# Replacements in a nanobody modelled against a Duganella DUF1493 protein

A phenylalanine sits beside a proline in a loop of the target, a DUF1493 family protein from an unclassified Duganella. Nearby lie an aspartate-rich stretch and several hydrophobic helix residues. Nothing was tested at the bench: all structures and effects on binding were computed.

Target sequence, possibly a single domain: MKNYIWNELENFVRKEVGVFPAKILKRDTSLEDDLDVTGDDSDIFMEKFFGHFQVNVGDFDIDRYFSGEGGGLLGMLTKAILLKNAGKPNKIPLTLGMLEKAIVLKIWDTKQIESGI

Starting nanobody: QVQLVESGGGSVQAGGSLRLSCAASGSTISTYTMAWFRQAPGKGREGVAVIRHKALADDAVKGRFTISQDNAKNTLYLQMNSLKPEDTAMYYCAAGPRSRRLGLPDNPDLVDYWGQGTQVTVSS

Co-folded model of the target and the binder:
Amino acid sequence: MKNYIWNELENFVRKEVGVFPAKILKRDTSLEDDLDVTGDDSDIFMEKFFGHFQVNVGDFDIDRYFSGEGGGLLGMLTKAILLKNAGKPNKIPLTLGMLEKAIVLKIWDTKQIESGI
Amino acid sequence: QVQLVESGGGSVQAGGSLRLSCAASGSTISTYTMAWFRQAPGKGREGVAVIRHKALADDAVKGRFTISQDNAKNTLYLQMNSLKPEDTAMYYCAAGPRSRRLGLPDNPDLVDYWGQGTQVTVSS
């Protein structure tokens, strides 16, 4: 079961994202940091992911995992102030392993997906 | 429509550098996903580097090759450092649709316009 799901997920990611042939995809591969899936592309990718694998969107919050486009100088200043005051970044890397877990669960349940990798 | 003309190729000894240029006309390259492909003898065309949200390069050339573009000059560049004999190939400038930027490095069939190519030969 897991090997079948992983193979289908890897094929989907290679097709939808476009991955250089030599790149090895692993469960800890990050969509944004490693594969440059960000901005409007992240919305498109996640919509296709949920539809293709018939995964209920659940409590998925795209802003939890992906950086928005910068809002010019004001947006950058606002983000810098929030990071300084909060102490740590809010962004959590969304990995392929998390996508695989969502397929197994058939729903995006943030608590389960982010717990116990 | 869009014409892509590569230049800057040539012969160089291993460890050397070359800078490839791709001058575009007929449309602005900022409206396309721009990439460099290469084709060694007896092989198919393979993606080398692409500009998506950021510049990306194949692992075989990462750290040695840098893709960039100058929208004011309508020109795409590939800076090639620490060249190796295995980098010997015909190098092609490529323009693909921005609406399909995902997938371009894997799929030369998504390329709308190709340049004529410029030969790079790296001797040992």
């Amino acid at each position: 079961m897991k090997n079948y799901i992983w193979n289908e997920l890897e094929n989907f990611v290679r097709k939808e994202v476009g991955v250089f042939p030599a790149k090895i995809l692993k469960r800890d591969t990050s969509l944004e940091d490693d594969l440059d899936v960000t901005g409007d592309d992240s919305d498109i990718f996640m919509e296709k992911f949920f539809g293709h694998f018939q995964v209920n969107v659940g409590d998925f919050d795209i802003d939890r995992y992906f950086s928005g486009e910068g809002g010019g100088l004001l947006g950058m200043l606002t983000k810098a102030i929030l990071l300084k005051n909060a102490g740590k970044p809010n962004k959590i890397p969304l990995t392929l392993g998390m996508l695989e877990k969502a397929i197994v669960l058939k729903i995006w349940d943030t608590k389960q997906i982010e717990s116990g990798i | 429509q869009v014409q892509l003309v590569e230049s800057g190729g040539g012969s160089v000894q291993a460890g050397g550098s070359l800078r490839l240029s791709c001058a575009a006309s007929g449309s602005t390259i900022s409206t396309y996903t721009m990439a460099w492909f290469r084709q060694a003898p007896g092989k198919g065309r393979e993606g080398v580097a692409v500009i998506r949200h950021k510049a990306l390069a194949d692992d075989a050339v990462k750290g040695r090759f840098t893709i960039s573009q100058d929208n004011a000059k309508n020109t795409l560049y590939l800076q090639m450092n620490s060249l190796k004999p295995e980098d010997t190939a015909m190098y092609y400038c490529a323009a693909g649709p921005r609406s399909r930027r995902l997938g371009l490095p894997d799929n030369p069939d998504l390329v709308d316009y190709w340049g004529q190519g410029t030969q790079v030969t790296v001797s040992s």

Numbering is sequential along each chain rather than by an antibody scheme, and residues are the nanobody's unless marked as the target's. Each mutant was built on, and compared with, the current lead. Initially this was the starting nanobody, which had no reliable pose on the target.

## Arg52→Asn/Arg101→Ile

Arg52→Asn/Arg101→Ile came down to poorer predicted binding. The replacements removed positive charges from CDR2 and CDR3, plausibly a drawback near acidic target residues. Neither design docked convincingly, however, so no contacts could explain the result.

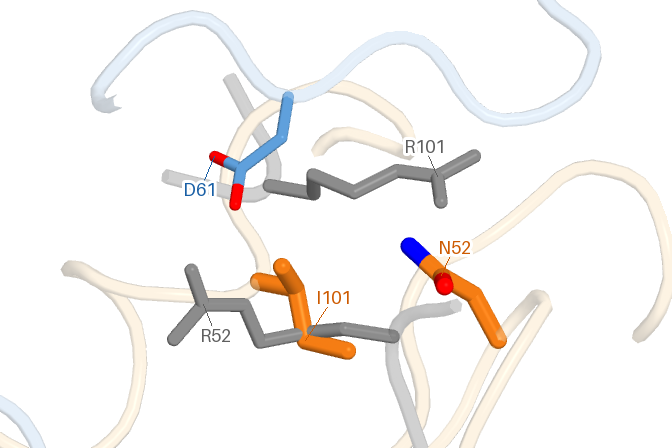
Arg52→Asn/Arg101→Ile near target Asp61, with the old binder overlaid on the new pose (old side chains gray, new ones orange, target residues blue). Throughout, dashed lines are the polar contacts of just the one model drawn; the discussion ignores those that don't recur across predictions.

## Ser99→Arg/Pro105→Asn

Under Ser99→Arg/Pro105→Asn, interaction with the target was predicted to be disfavoured. CDR3 gained a positive charge and lost a rigid proline, but still found no settled placement, leaving the cause unclear.

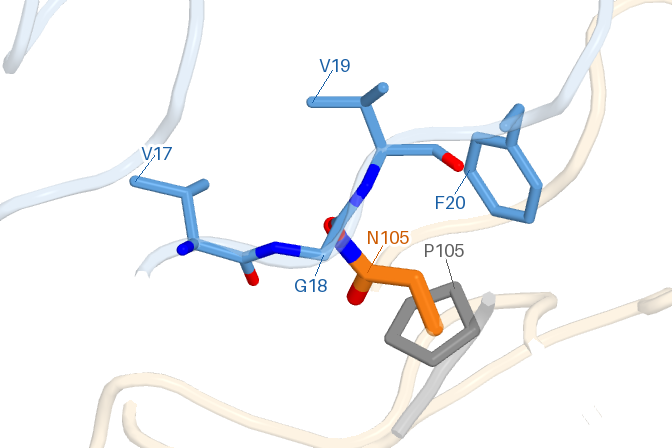
Pro105→Asn near target Val17 to Phe20.

## Lys54→Arg/Pro105→Gly/Asp106→Asn

Against the target, Lys54→Arg/Pro105→Gly/Asp106→Asn made for a far better predicted binder, now with a defined pose. In CDR2, Arg54 formed a salt bridge with target Asp36 and hydrogen-bonded to the backbone of target Asp33, a dual role suited to its broad guanidinium group.

In CDR3, Asn106 lay against target Gly18, Phe20 and Pro21. It paired backbone to backbone with target Gly18 and hydrogen-bonded to the main chain of target Val19. Gly105 only grazed target Gly18 and Phe20, though its flexibility may have helped the loop settle. The individual contributions could not be separated, and all three replacements passed into the new lead.

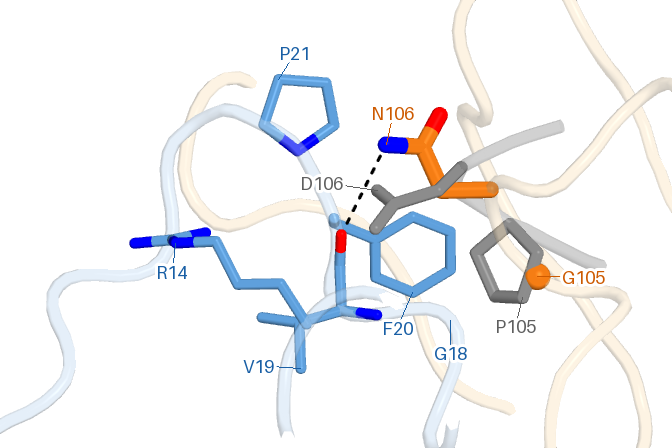
Asp106→Asn and Pro105→Gly beside target Arg14 and Gly18 to Pro21.

## Arg52→Ser/Asp58→Tyr/Gly105→Met

The bottom line on Arg52→Ser/Asp58→Tyr/Gly105→Met was much poorer predicted binding, with no dependable pose. In the current lead, Arg52 made a salt bridge with target Asp36 and hydrogen-bonded to the backbones of target Val17 and Leu35, work for which serine lacks both reach and charge. Asp58, in CDR2, rested on target Phe20 and Ala22 and hydrogen-bonded to the latter's backbone. Tyrosine there and methionine at 105 may have crowded this target loop.

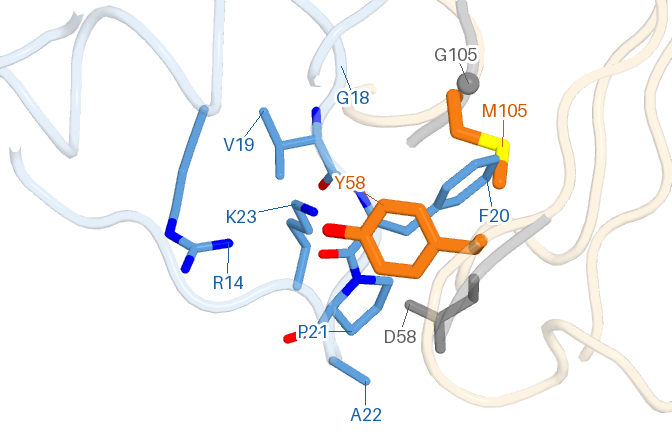
Asp58→Tyr and Gly105→Met, overlaid on the earlier pose, near target Gly18 to Lys23.

## Arg54→Gly/Asp59→Pro/Leu102→Arg

With Arg54→Gly/Asp59→Pro/Leu102→Arg, the modelled interaction was strongly disfavoured and the placement became uncertain. Glycine gave up the salt bridge to target Asp36, while proline constrained CDR2 where Asp59 had met target Ala22 and Lys23. Leu102, in CDR3, had nestled against target Val17, Asp41 and Phe45, a largely hydrophobic patch probably ill suited to arginine.

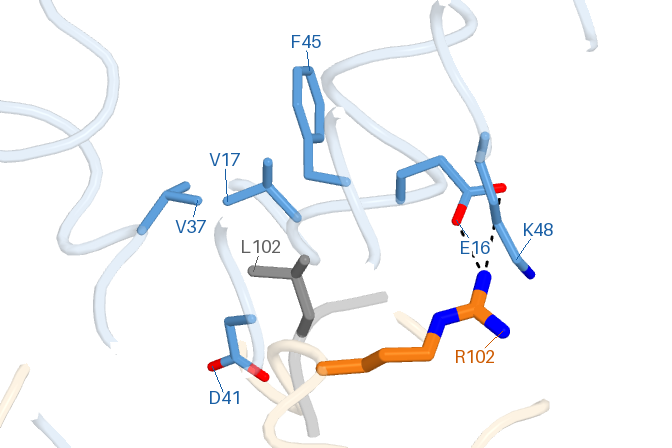
Leu102→Arg among target Val17, Val37, Asp41 and Phe45.

## Asp58→Glu/Gly103→Lys/Asn107→Arg

Asp58→Glu/Gly103→Lys/Asn107→Arg made for a far worse predicted binder that no longer docked reliably. Glutamate kept the charge at 58 but may have overshot the backbone of target Ala22. In CDR3, Gly103 had skimmed target Lys15 to Gly18, and Asn107 had hydrogen-bonded to the backbone of target Lys15. Long, positive side chains might fit poorly so near that helix end and its lysine.

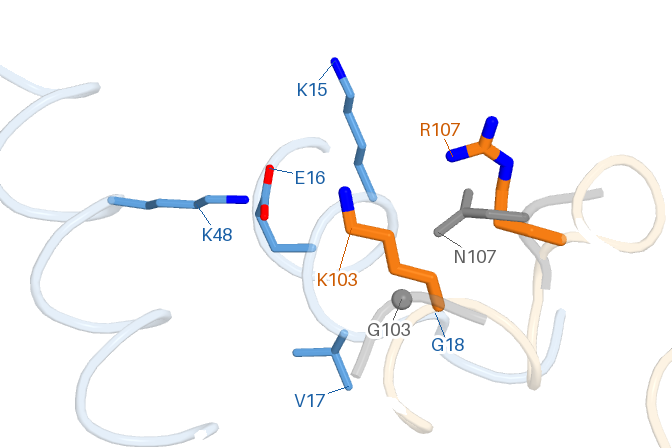
Gly103→Lys and Asn107→Arg near target Lys15 to Gly18 and Lys48.

## Arg52→Lys/His53→Leu/Arg101→Tyr

Arg52→Lys/His53→Leu/Arg101→Tyr amounted to much poorer predicted binding, without a credible pose. His53, in CDR2, had lain against target Asp36 and Thr38, hydrogen-bonding to the former through its own backbone, and also to target Asp41 and the main chain of target Thr38. Arg101 had formed a salt bridge with target Asp41. Leucine has no side-chain donor and tyrosine no charge, so that aspartate probably lost its partners.

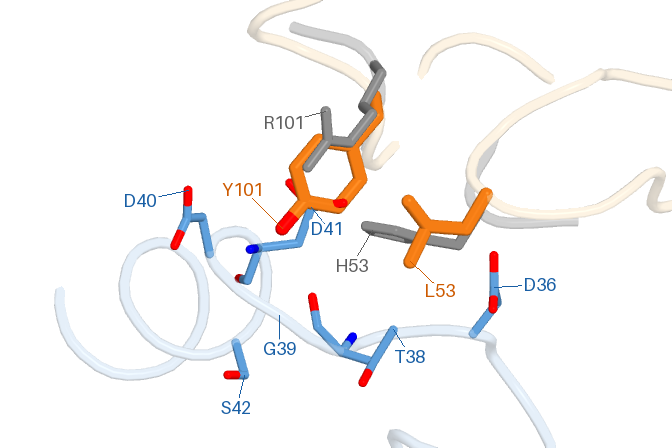
His53→Leu and Arg101→Tyr, overlaid on the earlier pose, near target Asp36, Thr38 and Asp41.

## Arg52→Lys/Arg54→His/Arg101→Leu

Under Arg52→Lys/Arg54→His/Arg101→Leu, the interaction was expected to be heavily disfavoured, and no clear pose emerged. The replaced arginines had formed salt bridges with target Asp36 (from 52 and 54) and target Asp41 (from 101). Histidine is shorter and mostly neutral, and leucine is apolar, so the charge match was probably eroded.

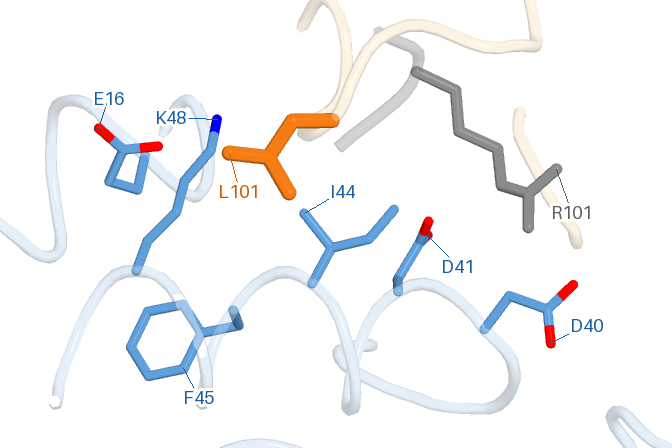
Arg101→Leu, overlaid on the earlier pose, near target Asp41, Ile44 and Phe45.

## Asp58→Val/Asp59→Met

Against the target, Asp58→Val/Asp59→Met gave a far worse predicted binder with no trustworthy placement. Although the aspartates had touched apolar target Phe20 and Ala22, hydrophobic side chains did not substitute for them. Valine cannot supply a side-chain hydrogen bond to target Ala22, and methionine forfeits any attraction to target Lys23.

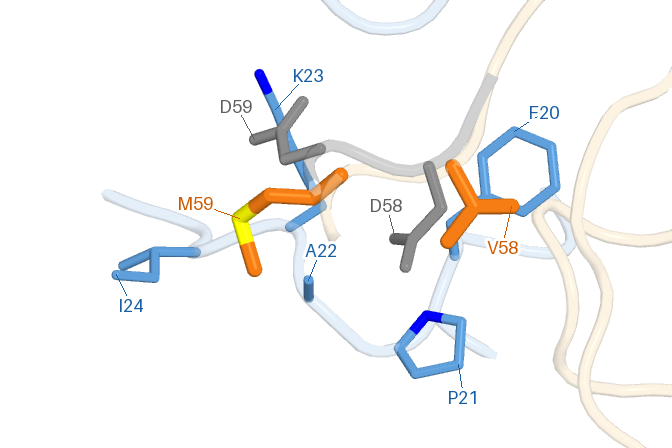
Asp58→Val and Asp59→Met, overlaid on the earlier pose, beside target Phe20 to Ile24.

## Asp58→Val/Asp59→Trp/Leu102→Lys

The upshot of Asp58→Val/Asp59→Trp/Leu102→Lys was much poorer predicted binding and an unresolved pose. The aspartates beside target Ala22 again became hydrophobic, while a charge replaced the leucine against target Val17 and Phe45. Either mismatch could have been responsible.

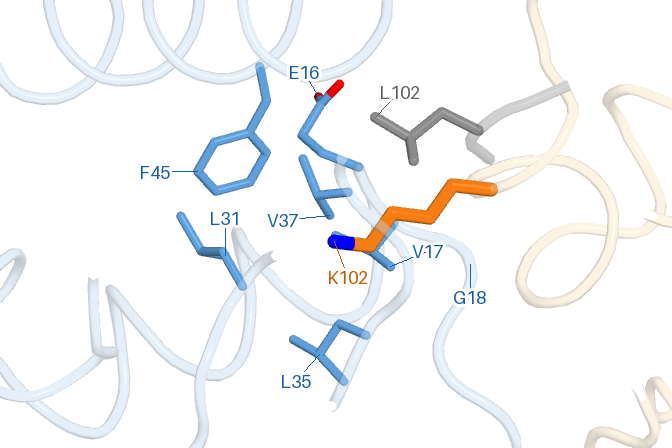
Leu102→Lys, overlaid on the earlier pose, near target Val17, Leu35, Val37 and Phe45.

## Arg52→Leu/Asp58→Ile/Asp59→Asn

For Arg52→Leu/Asp58→Ile/Asp59→Asn, the interaction was predicted to be disfavoured, and the nanobody took a different pose. Leu52 merely brushed target Glu47, whereas the arginine had engaged target Val17, Leu35 and Asp36. Ile58 and Asn59 made no lasting contact, suggesting that CDR2 had lost the polar anchors that oriented it.

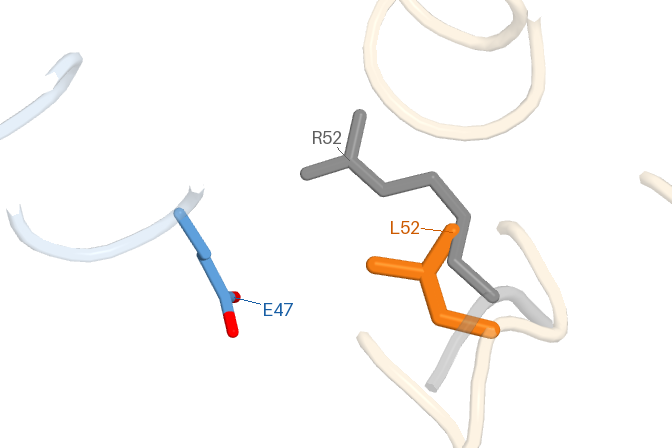
Arg52→Leu near target Glu47, with the old binder overlaid on the new pose.

## Asp58→Ile/Leu102→Phe

Asp58→Ile/Leu102→Phe produced a far worse predicted binder whose position was uncertain. Phenylalanine preserved hydrophobicity beside target Val17 and Phe45 but may have been too bulky. Loss of the hydrogen bond from Asp58 to target Ala22 could equally explain the decline.

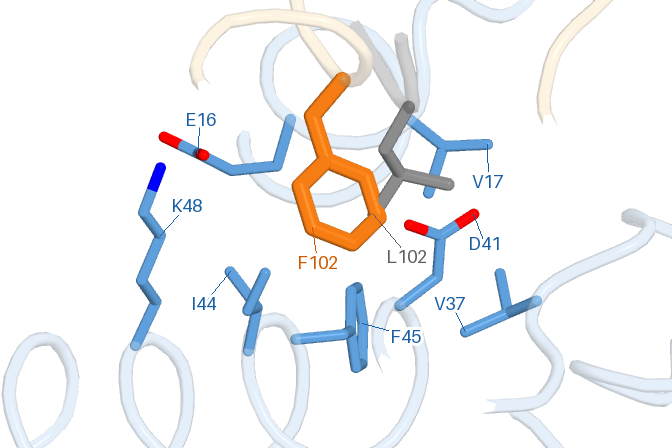
Leu102→Phe among target Val17, Asp41, Ile44 and Phe45.

## Arg52→Lys/Leu56→Pro/Ala57→Asn

Arg52→Lys/Leu56→Pro/Ala57→Asn came down to much poorer predicted binding, with no stable placement. Lysine retains the charge but can less readily span target Asp36 and the backbones of target Val17 and Leu35. Leu56 had leaned on target Phe20 and Asp36, and proline may have shrunk that contact and distorted CDR2. Ala57 had only grazed target Phe20.

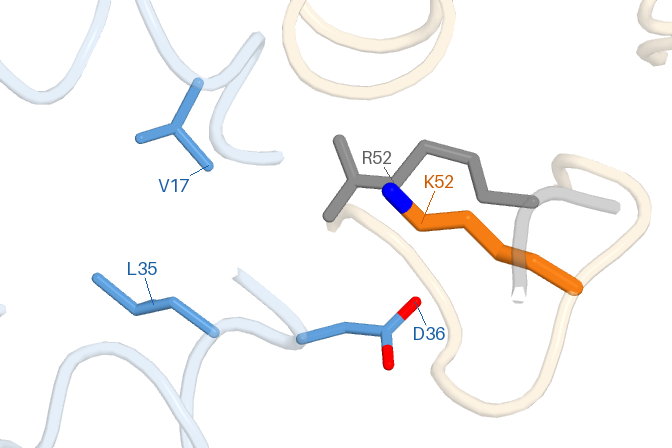
Arg52→Lys, overlaid on the earlier pose, near target Val17, Leu35 and Asp36.

## Ala57→Val/Gly103→Val

Under Ala57→Val/Gly103→Val, the computed interaction was strongly disfavoured and the pose became unreliable. Both original residues had touched the target only lightly, Ala57 at target Phe20 and Gly103 along target Lys15 to Gly18. A branched side chain at 103 may have blocked that close approach or strained CDR3, although a contribution from Val57 could not be excluded.

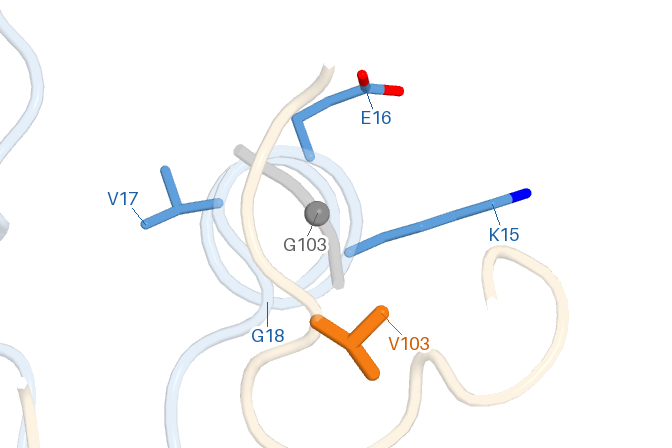
Gly103→Val, overlaid on the earlier pose, beside target Lys15 to Gly18.

## Asp58→Arg/Asn107→Arg

Against the target, Asp58→Arg/Asn107→Arg made for a far worse predicted binder, lacking a convincing pose. The original residues had hydrogen-bonded to the backbones of target Ala22 and Lys15, respectively. Arginine probably could not reproduce those short-range bonds, and it brought positive charge near target Lys23 and Lys15.

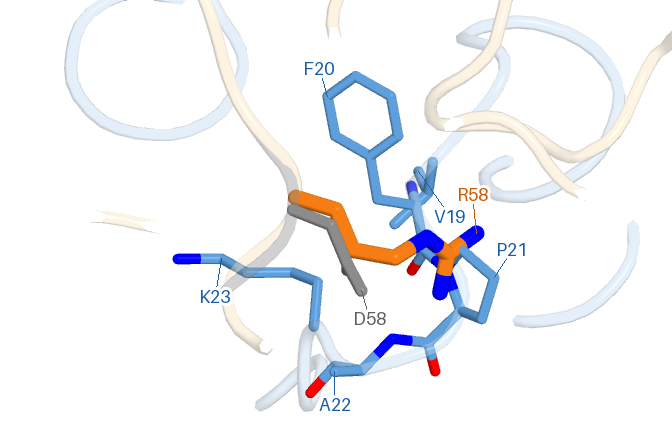
Asp58→Arg, overlaid on the earlier pose, near target Val19 to Lys23.

## Arg52→Tyr/Arg54→Pro/Gly103→Arg

The bottom line on Arg52→Tyr/Arg54→Pro/Gly103→Arg was much poorer predicted binding, in another pose. The salt bridges to target Asp36 were gone, and neither Tyr52 nor Pro54 held a steady contact. Arg103 instead formed salt bridges with target Asp43 and Asp63, hydrogen-bonded to target Ser42 and rested on target Ile62. These new contacts apparently did not compensate for the original interface.

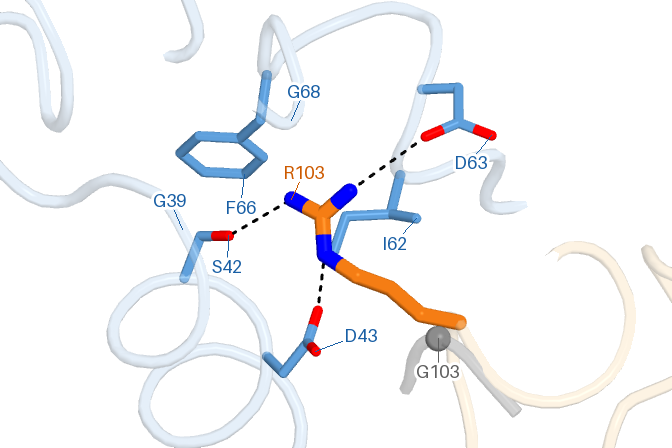
Gly103→Arg near target Ser42, Asp43, Ile62 and Asp63, with the old binder overlaid on the new pose.

## Ala57→Ser/Asn106→Asp

With Ala57→Ser/Asn106→Asp, the interaction was predicted to be heavily disfavoured, and no firm pose remained. This restored the starting aspartate at 106. Similar in size to asparagine but charged and lacking a side-chain donor, it probably suited the backbone of target Val19 and the apolar target Phe20 and Pro21 less well. The result pointed to Asn106 as important, but the accompanying serine prevented a clean attribution.

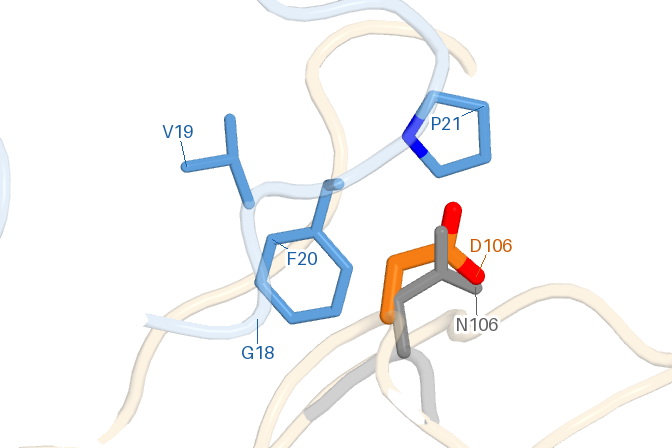
Asn106→Asp beside target Gly18 to Pro21.

## Ala57→Thr/Pro97→Leu

Against the target, Ala57→Thr/Pro97→Leu made for a better predicted binder, and both replacements were carried forward. The contacts at these positions did not explain the gain. Thr57 grazed target Phe20 just as alanine had, and position 97 in CDR3 made no persistent contact before or after. Elsewhere, Arg101 stopped packing against target Asp41 but kept its salt bridge. An indirect effect on loop shape was possible.

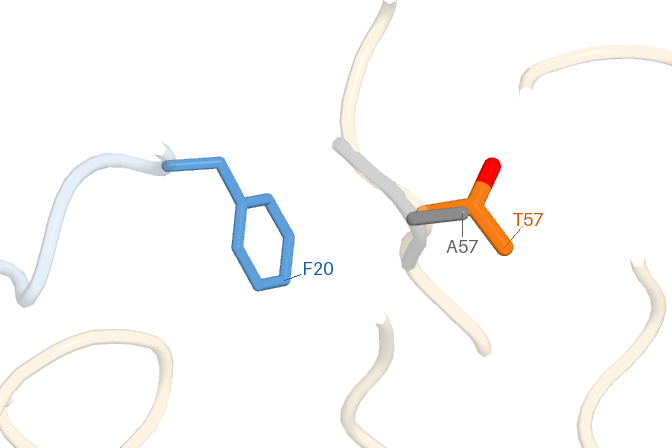
Ala57→Thr beside target Phe20.

## The resulting design and the target's preferences

The best design overall carried Lys54→Arg/Ala57→Thr/Pro97→Leu/Pro105→Gly/Asp106→Asn. It was predicted to bind far better than the starting nanobody, with moderate confidence in the interface.

Final sequence: QVQLVESGGGSVQAGGSLRLSCAASGSTISTYTMAWFRQAPGKGREGVAVIRHRALTDDAVKGRFTISQDNAKNTLYLQMNSLKPEDTAMYYCAAGLRSRRLGLGNNPDLVDYWGQGTQVTVSS

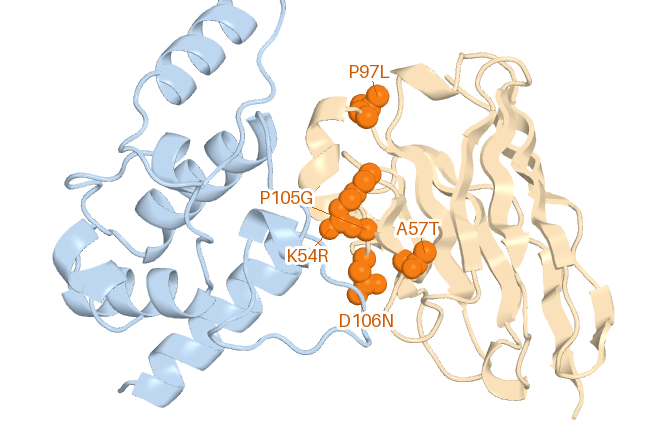
The final complex, with the target pale blue, the binder pale orange and side chains that differ from the start as orange spheres.

Because every mutant combined replacements, preferences at single positions remain inferences. On the acidic side of the site, the predictions favoured Arg52 and Arg54 for target Asp36 and nearby backbone, with His53 and Arg101 supplying a hydrogen bond and a salt bridge to target Asp41. They favoured a medium-sized aliphatic residue, Leu102, against target Val17 and Phe45.

Around the target's phenylalanine loop, they favoured apolar Val50 and Leu56 on target Phe20, short acidic Asp58 and Asp59 by target Ala22, and framework Glu46 against target Pro21. CDR3 followed the target's exposed backbone, with Gly103 hydrogen-bonded to target Glu16, Asn106 to target Gly18 and Val19, and Asn107 to target Lys15. Flexible Gly105 sat alongside.

The predictions argued against replacing the interface arginines, even with lysine at 52, and against substituting Asp58. They also disfavoured designs with a charged or aromatic residue at 102, added bulk at 103, 105 or 107, or an acid at 106.